Target, a bacterial type II toxin-antitoxin system toxin of the RelE/ParE family: MQIKLSNNFEKNLYIIYEFISKDKLSAAQNFKKELLKTIKALSDFPLKYRKSYYFDDENIRDLIFKGYTIVYEVDFDKKEIFVFHIFNKNLPINIKKENENDSY

Starting design, a minibinder of 73 residues: QSSEDVDKLVSLLEKQEKKLPKKDRKQVRKAIKKLKKNGSISRKEIYVLASLAMEQGGGDANEIYNAYKKIQQ

Structure prediction before any mutation:
């Protein structure tokens, strides 16, 4: 399946990347690398992650990654995965800090 | 679909616009204008609009998406 990233997702990822990089650049680089690897794997397992809490639609899913929620749609007819948002639900704008309850 | 369904979605987006930072309002205003003119917007456009609402609370995002689905019926 083809993976497409929205401009909104890319903008928010850039903001998160810059936030982490202020603390440590290598941590930001690893975060982005691991996140994009996890997203790429969706093409093999589109419904791996649970139905989105925010939408009443079986084809919209929430991927939780290091305290961030990545929201995506699976379109089986077009063979597309559309990744359209990344955020931390505890932030008014979209970025605050990593979720303190991440497993170590 | 009926003008009532379009009016409902327009109302939800106008409410969302007022809650958003100024930098995000132009995107919502463009979507409202397109919706009023054409009676619809694309599914990808609605996902972006709903994403902005998620930061304000998940209930608004679902309401926006459900109003969009009624237009598509």
């Amino acid at each position: 399946m083809q993976i497409k990233l929205s401009n909104n997702f890319e903008k928010n990822l850039y903001i998160i990347y810059e936030f982490i990089s202020k603390d440590k650049l290598s941590a930001a680089q690893n975060f982005k690398k691991e996140l994009l690897k996890t997203i790429k794997a969706l093409s093999d397992f589109p419904l791996k992650y649970r139905k989105s809490y925010y939408f009443d639609d079986e084809n919209i899913r929430d991927l939780i990654f290091k305290g961030y929620t990545i929201v995506y749609e699976v379109d089986f007819d077009k063979k597309e995965i559309f990744v359209f948002h990344i955020f931390n639900k505890n932030l008014p704008i979209n970025i605050k800090k990593e979720n303190e309850n991440d497993s170590y | 679909q009926s003008s009532e369904d379009v009016d409902k979605l327009v109302s939800l987006l106008e409410k969302q616009e007022k809650k958003l930072p100024k930098k995000d309002r132009k995107q919502v205003r463009k979507a409202i204008k397109k919706l009023k003119k054409n009676g619809s917007i694309s599914r990808k456009e609605i996902y972006v609009l709903a994403s902005l609402a998620m930061e304000q609370g998940g209930g608004d995002a679902n309401e926006i998406y459900n109003a969009y689905k009624k237009i598509q019926q």

The site on the toxin combined a largely hydrophobic surface (Tyr54, Phe55, Ile60, Val71, Phe82, Phe84, His85 and Phe87) with the acidic residues Asp56, Asp57, Glu73 and Asp75. The binder met it with Arg43, Tyr47, Ala50, Ser51 and Met54 from helix 3, and Asn62 and Tyr65 from helix 4. All structures and binding effects described here were predicted by computation, not measured in a laboratory.

## Asn62Met+Lys69Tyr

Modelled in complex with the target, the Asn62Met+Lys69Tyr variant was seemingly a far weaker binder than the starting design. In helix 4, Asn62 had rested against target Phe55 and hydrogen-bonded to the backbone of Asp56, a residue that binder Lys69 only grazed. The variant had no reliable binding geometry. Methionine cannot reproduce the amide's hydrogen bonding, a plausible cost, but the two mutations were not separated.

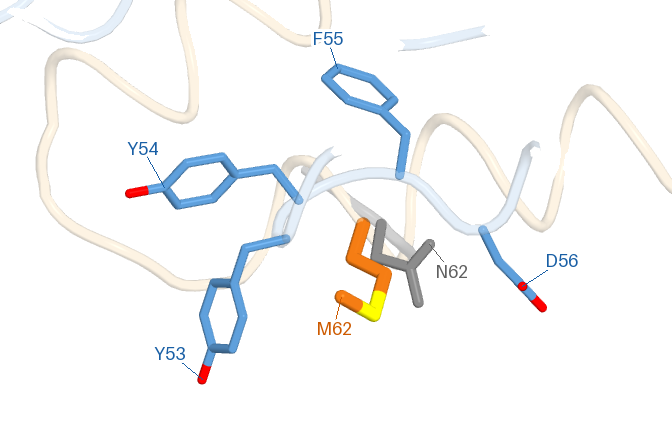
Asn62Met beside target Tyr54, Phe55 and Asp56, with the old side chain gray, the new one orange and target residues blue. In every panel, a dashed line is a polar contact in that particular model; some don't hold up in repeat predictions, and the text doesn't count them.

## Ser51Tyr

In silico, Ser51Tyr lowered affinity sharply. The small serine in helix 3 had lain against target His85, and with tyrosine the binder could not be placed with any certainty. There was probably too little room for a ring.

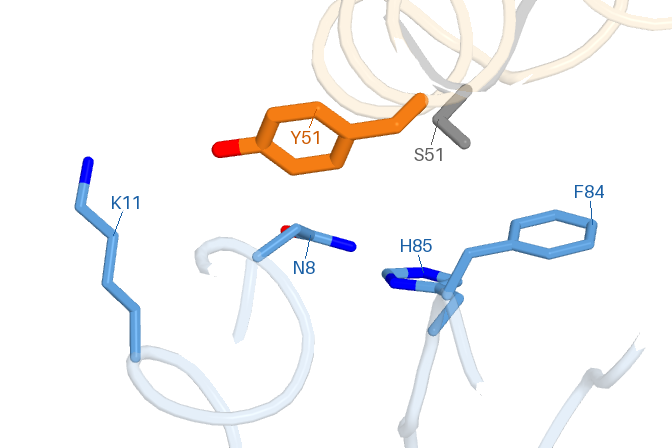
Ser51Tyr with target Asn8, Lys11, Phe84 and His85.

## Ser51Lys

What Ser51Lys did was greatly reduce predicted binding. The serine's fit against target His85 gave way to an ill-defined complex. Since flexible lysine fared poorly too, the position appeared to have little tolerance for larger side chains.

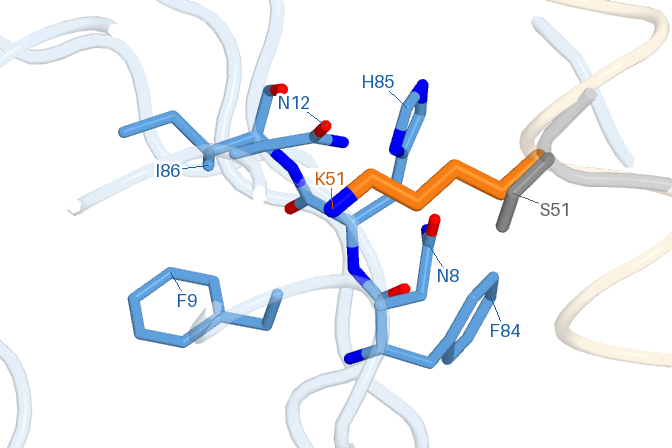
Ser51Lys, laid onto the earlier pose, near target Asn8, Asn12, Phe84 and His85.

## Tyr47Lys

Introduced into helix 3, Tyr47Lys was a setback for computed binding. Tyrosine had hydrogen-bonded to target Glu73 while lying against Phe82 and Phe84. Lysine could in principle pair with the glutamate, but no dependable arrangement emerged, suggesting that a charge could not replace the ring's packing.

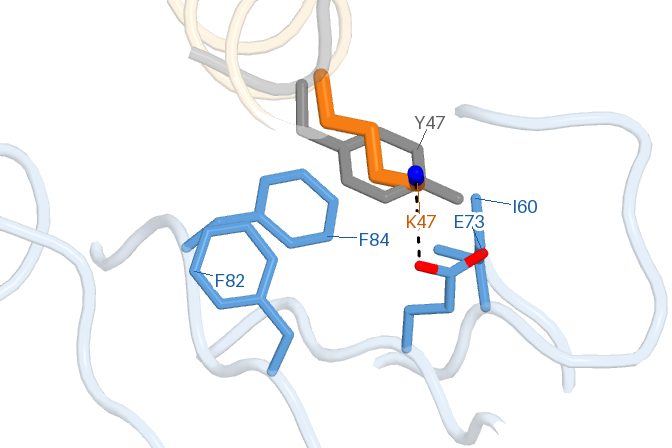
Tyr47Lys among target Ile60, Glu73, Phe82 and Phe84.

## Lys44Leu

Owing to Lys44Leu, the modelled complex weakened. This helix 3 lysine had only brushed target Phe82, whereas leucine packed against it. An added hydrophobic contact would ordinarily help, so the contacts did not explain the loss.

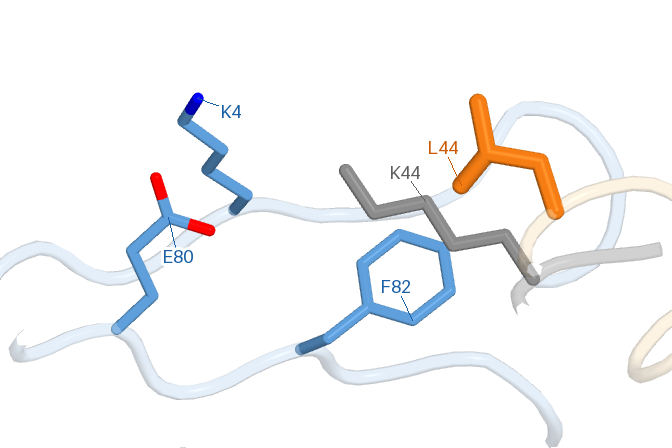
Lys44Leu near target Lys4, Glu80 and Phe82.

## Gly39Lys

With Gly39Lys, predicted affinity stayed about where it was. Neither residue made lasting contact with the target from this loop position. The starting sequence remained the working design.

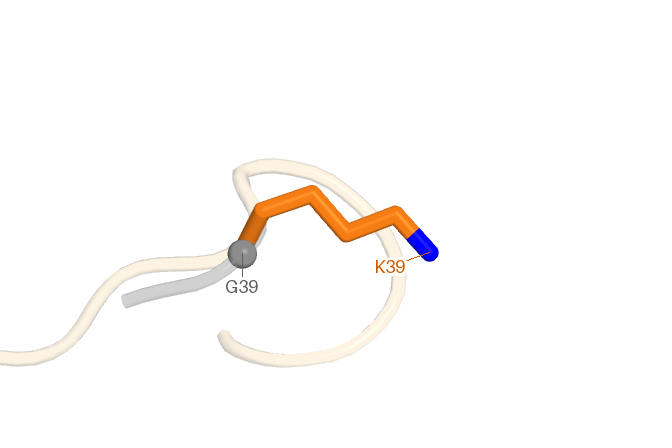
Gly39Lys, with no target residue near enough to be drawn.

## Lys44Glu+Glu55Asp

The Lys44Glu+Glu55Asp variant, modelled with the target, appeared to be a far stronger binder and became the working design. Both mutations lay in helix 3. Glu44, like the lysine, scarcely reached target Phe82. Binder Glu55 had only skimmed target His85 and Ile93, but the shorter Asp55 formed a hydrogen bond to His85. A better-placed carboxylate may have contributed, although neither mutation was tested alone.

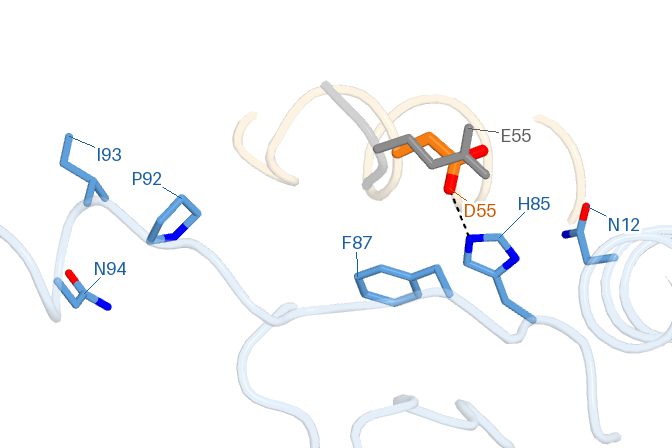
Glu55Asp with target Asn12, His85, Phe87 and Ile93.

## Tyr65His

In silico, Tyr65His made no clear difference to affinity, and it was not kept. Histidine preserved the packing of helix 4 against target Phe55 and Ile60 but lost tyrosine's hydrogen bond to Glu73. Binder Arg43 meanwhile exchanged its salt bridge to target Glu73 for one to Glu80 and approached the like-charged Lys4. A smaller ring seemed sufficient at position 65.

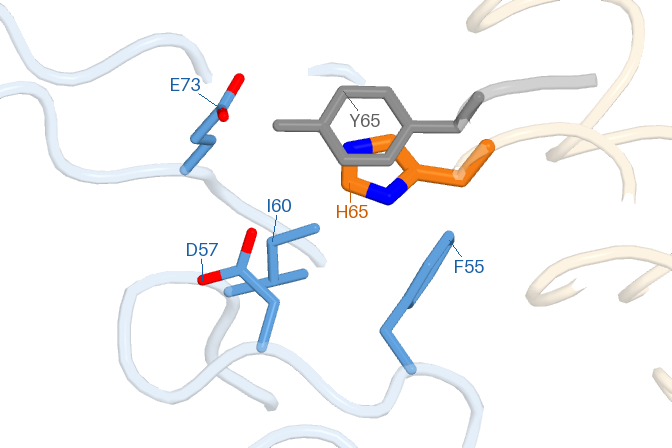
Tyr65His beside target Phe55, Asp57, Ile60 and Glu73.

## Glu44Val+Asn62Thr

The effect of Glu44Val+Asn62Thr was to cut predicted binding severely. Val44 gained packing against target Phe82. Thr62 hydrogen-bonded to the backbone of target Tyr54, giving up asparagine's hold on Phe55 and Asp56. Binder Ser51 also lost a hydrogen bond to target Asn8, and binder Met54 lost contact with target Phe84. The disturbance thus spread along the interface, and either mutation could have caused it.

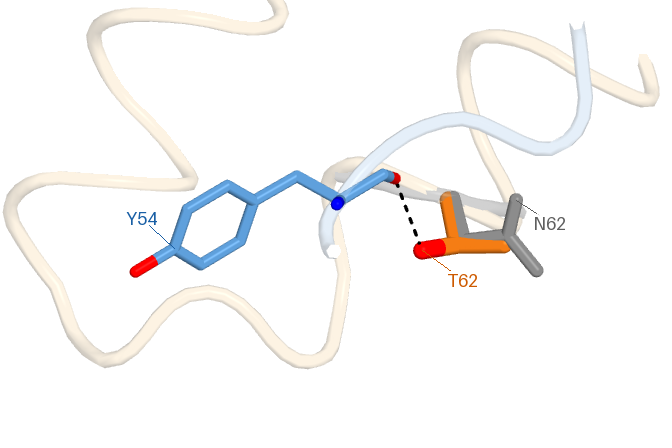
Asn62Thr near target Tyr54, with the old binder laid onto the new pose.

## Met54Tyr

Placed in the working design, Met54Tyr was a major setback for modelled binding. From helix 3, methionine had nestled among target Tyr54, Phe55, Val71, Phe84, His85 and Phe87. The variant found no convincing fit, probably because this pocket could not accommodate a broad, rigid ring.

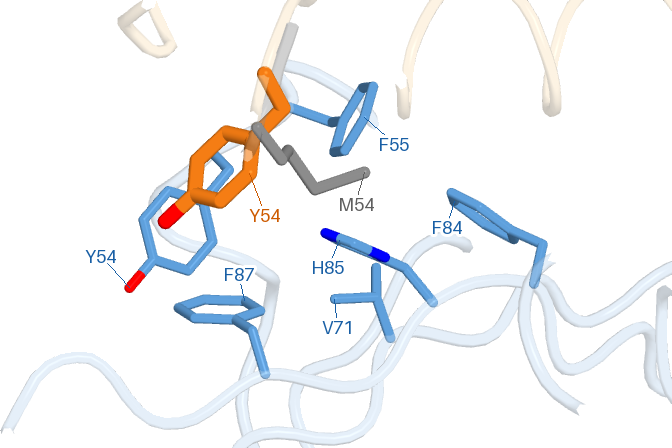
Binder Met54Tyr among target Tyr54, Phe55, Val71, Phe84, His85 and Phe87.

## Met54Trp

As a result of Met54Trp, the computed complex weakened greatly. Methionine's seat in the aromatic pocket again gave way to an uncertain binding mode. Together with the tyrosine result, this suggested that hydrophobic surface could not compensate for excess bulk.

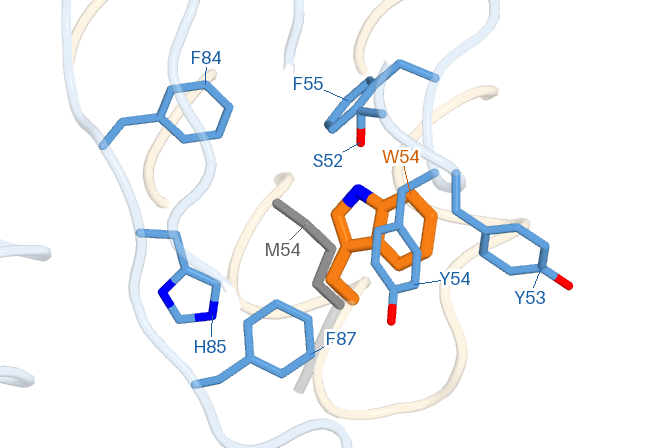
Binder Met54Trp, laid onto the earlier pose, with target Tyr54, Phe55, Phe84, His85 and Phe87.

## Met54Ile

With Met54Ile, expected affinity increased, and the mutation joined the working design. Isoleucine kept contact with target Tyr54, Phe55, His85 and Phe87 but no longer reached Val71 or Phe84. Elsewhere, binder Glu44 settled against target Asn7, and binder Arg43 lost its salt bridge to target Glu73. A compact, branched side chain has less flexibility to surrender on binding than methionine, which may have outweighed its shorter reach.

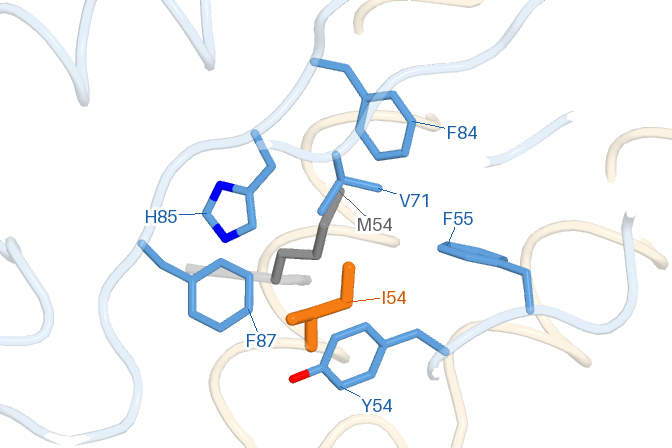
Binder Met54Ile with target Tyr54, Phe55, Val71, Phe84, His85 and Phe87.

## Asn62Trp

In the modelled complex, the Asn62Trp variant seemed a far weaker binder. Tryptophan still lay against target Phe55 and Asp56, but the hydrogen bonds to the backbone and side chain of Asp56 were gone. Binder Arg43 also moved from target Asp75 to Glu80, near Lys4. As in the methionine and threonine variants, removing the amide accompanied a large loss, implying that packing alone was insufficient here.

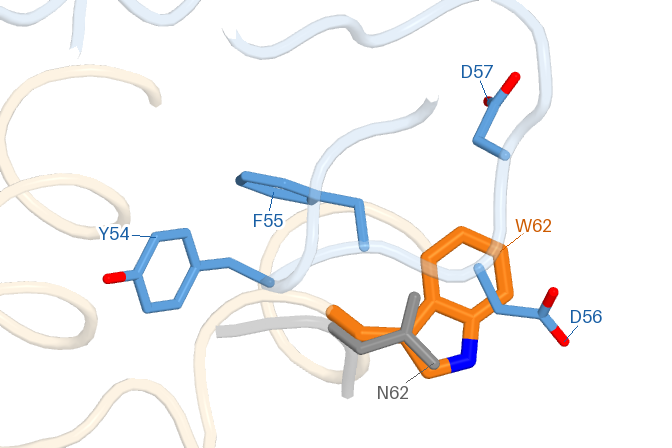
Asn62Trp beside target Tyr54, Phe55, Asp56 and Asp57.

## Lys19Arg

By computation, Lys19Arg did not appreciably alter affinity, and it was set aside. The exchange preserved a positive charge in helix 1, where neither side chain engaged the target consistently.

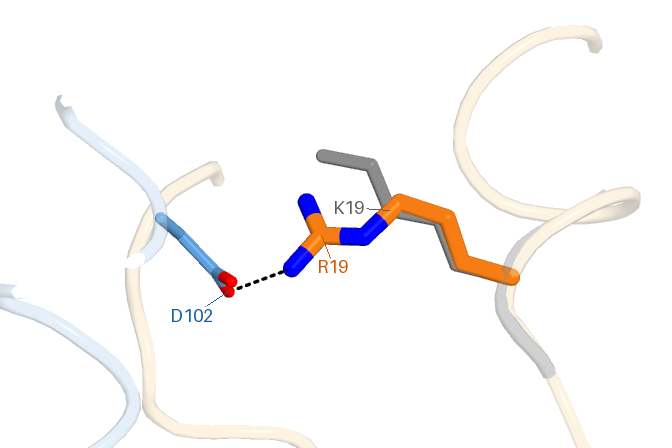
Lys19Arg and target Asp102, with the old binder laid onto the new pose.

## Ser51Asp+Ala61Trp

What Ser51Asp+Ala61Trp did was reduce predicted binding drastically. Ser51 had hydrogen-bonded to target Asn8 and rested on His85, while Ala61 in binder helix 4 had touched target Phe55. The variant's placement was unreliable. Either a charge in a confined space or a bulky indole in place of a methyl group might have been responsible.

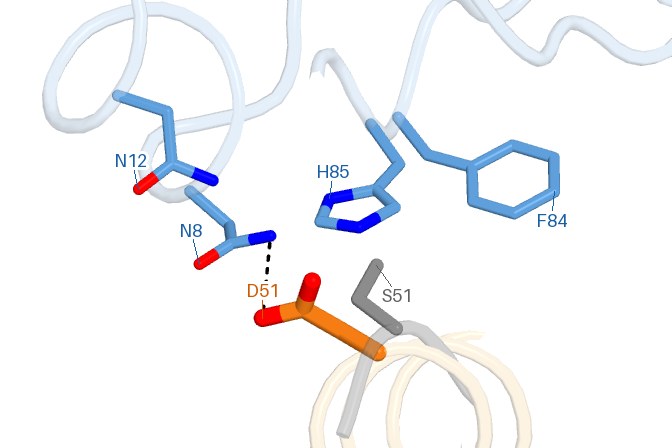
Ser51Asp near target Asn8, Asn12, Phe84 and His85.

## Val48Ala+Ala61Val

Introduced together, Val48Ala+Ala61Val were roughly neutral for computed binding and were not retained. Ala48 in helix 3 still met target Asn8, and Val61 reached target Tyr54 as well as Phe55. Binder Tyr47 gained packing against target Glu73, binder Tyr65 lost its hydrogen bond to that residue, and Arg43 shifted from target Asp75 to Glu80, near Lys4. Modest size changes appeared tolerable, though opposing effects could have cancelled.

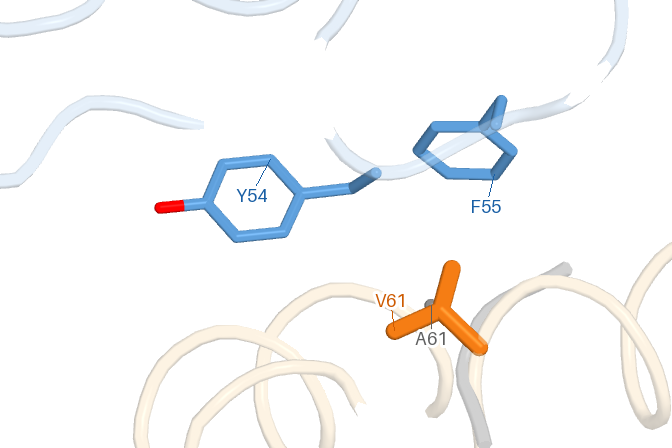
Ala61Val beside target Tyr54 and Phe55.

## Tyr65Gln

Owing to Tyr65Gln, the predicted complex weakened. Glutamine stayed against target Phe55 and Ile60 but left Glu73 and hydrogen-bonded to Asp57. Binder Arg43 again traded target Asp75 for Glu80, close to Lys4. Histidine had given up the Glu73 bond without evident cost in an earlier working design, so the missing aromatic ring was the likelier cause.

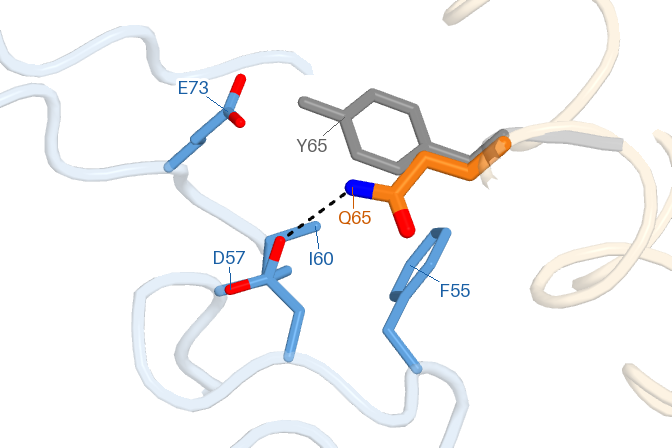
Tyr65Gln with target Phe55, Asp57, Ile60 and Glu73.

## Lys23Phe+Asp24Glu

With Lys23Phe+Asp24Glu, expected affinity stayed essentially put, and the pair was not adopted. In helix 2, Lys23 had made only glancing contact with target Lys97, and Asp24 had no regular partner on the toxin. Neither replacement found one.

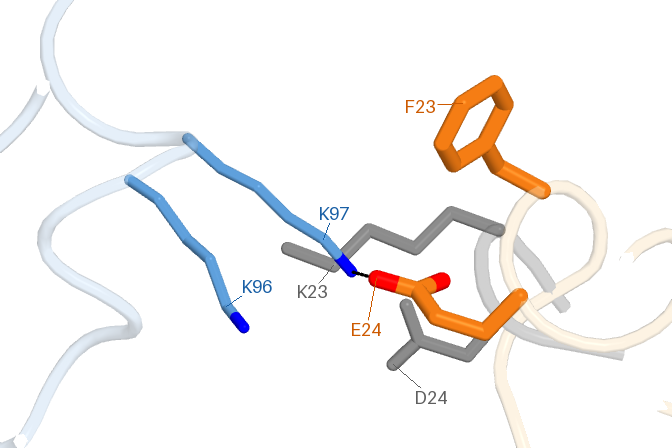
Lys23Phe+Asp24Glu with target Lys96 and Lys97.

## Arg43Lys+Tyr47Phe

Modelled with the target, the Arg43Lys+Tyr47Phe variant was seemingly no different as a binder, and the working design stood. Lys43 kept arginine's contact with target Phe82 but formed salt bridges to Glu73 and Glu80 instead of Asp75. Phe47 lost the hydrogen bond to target Glu73, yet packed against it and Ile60 as well as Phe82 and Phe84. Binder Glu44 and Tyr65 gained contacts with target Phe82 and Asp57, respectively. Preserving the charge and the ring apparently sufficed.

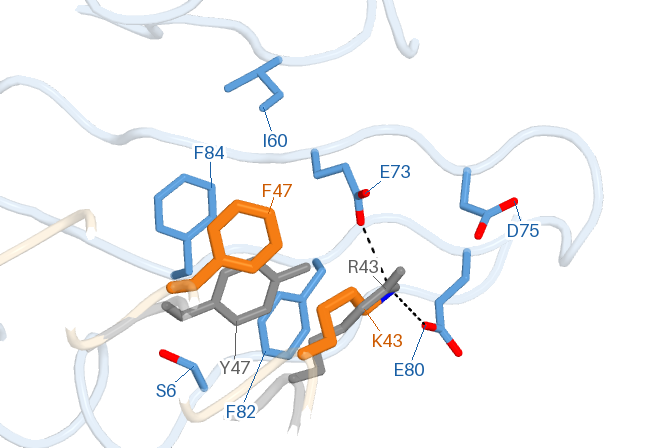
Arg43Lys+Tyr47Phe among target Ile60, Glu73, Asp75, Glu80, Phe82 and Phe84.

## The final design and the target's preferences

The best design carried Lys44Glu+Met54Ile+Glu55Asp and was predicted to bind far better than the starting design, through a well-defined interface.

Final sequence: QSSEDVDKLVSLLEKQEKKLPKKDRKQVRKAIKKLKKNGSISREEIYVLASLAIDQGGGDANEIYNAYKKIQQ

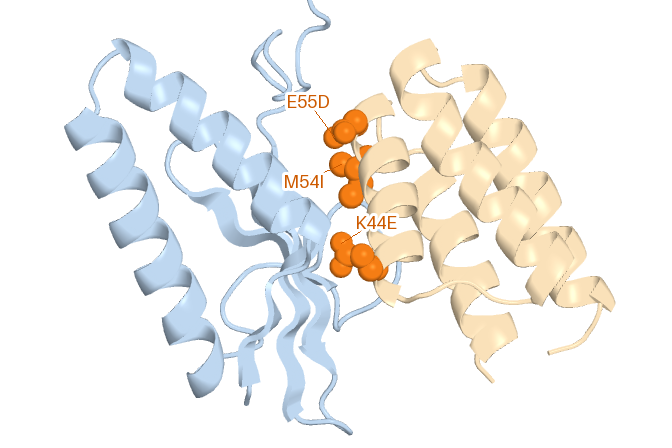
The whole final complex, with the target pale blue, the binder pale orange and the side chains of Lys44Glu+Met54Ile+Glu55Asp as orange spheres.

Helices 3 and 4 carried the interface. Against the toxin's hydrophobic surface, the predictions favored a compact aliphatic residue at binder position 54, with isoleucine the best of those tried, and aromatic rings at 47 and 65. Small residues at 50 and 61 completed the packing around target Phe55.

Among polar contacts, they favored Ser51 beside target Asn8 and His85, and Asn62 bonded to target Asp56. Binder Glu44 and Asp55 were favored as a pair, the former ultimately bonding to the backbone of target Asn7 and Asn8, the latter to His85. Either arginine or lysine at binder position 43 could pair with the target's acidic residues.

The predictions argued against large aromatics at binder position 54, bulk or charge at 51, replacement of Asn62, loss of the ring at 47 or 65, and probably aliphatic residues at 44. Mutations away from the binding face offered no predicted gain.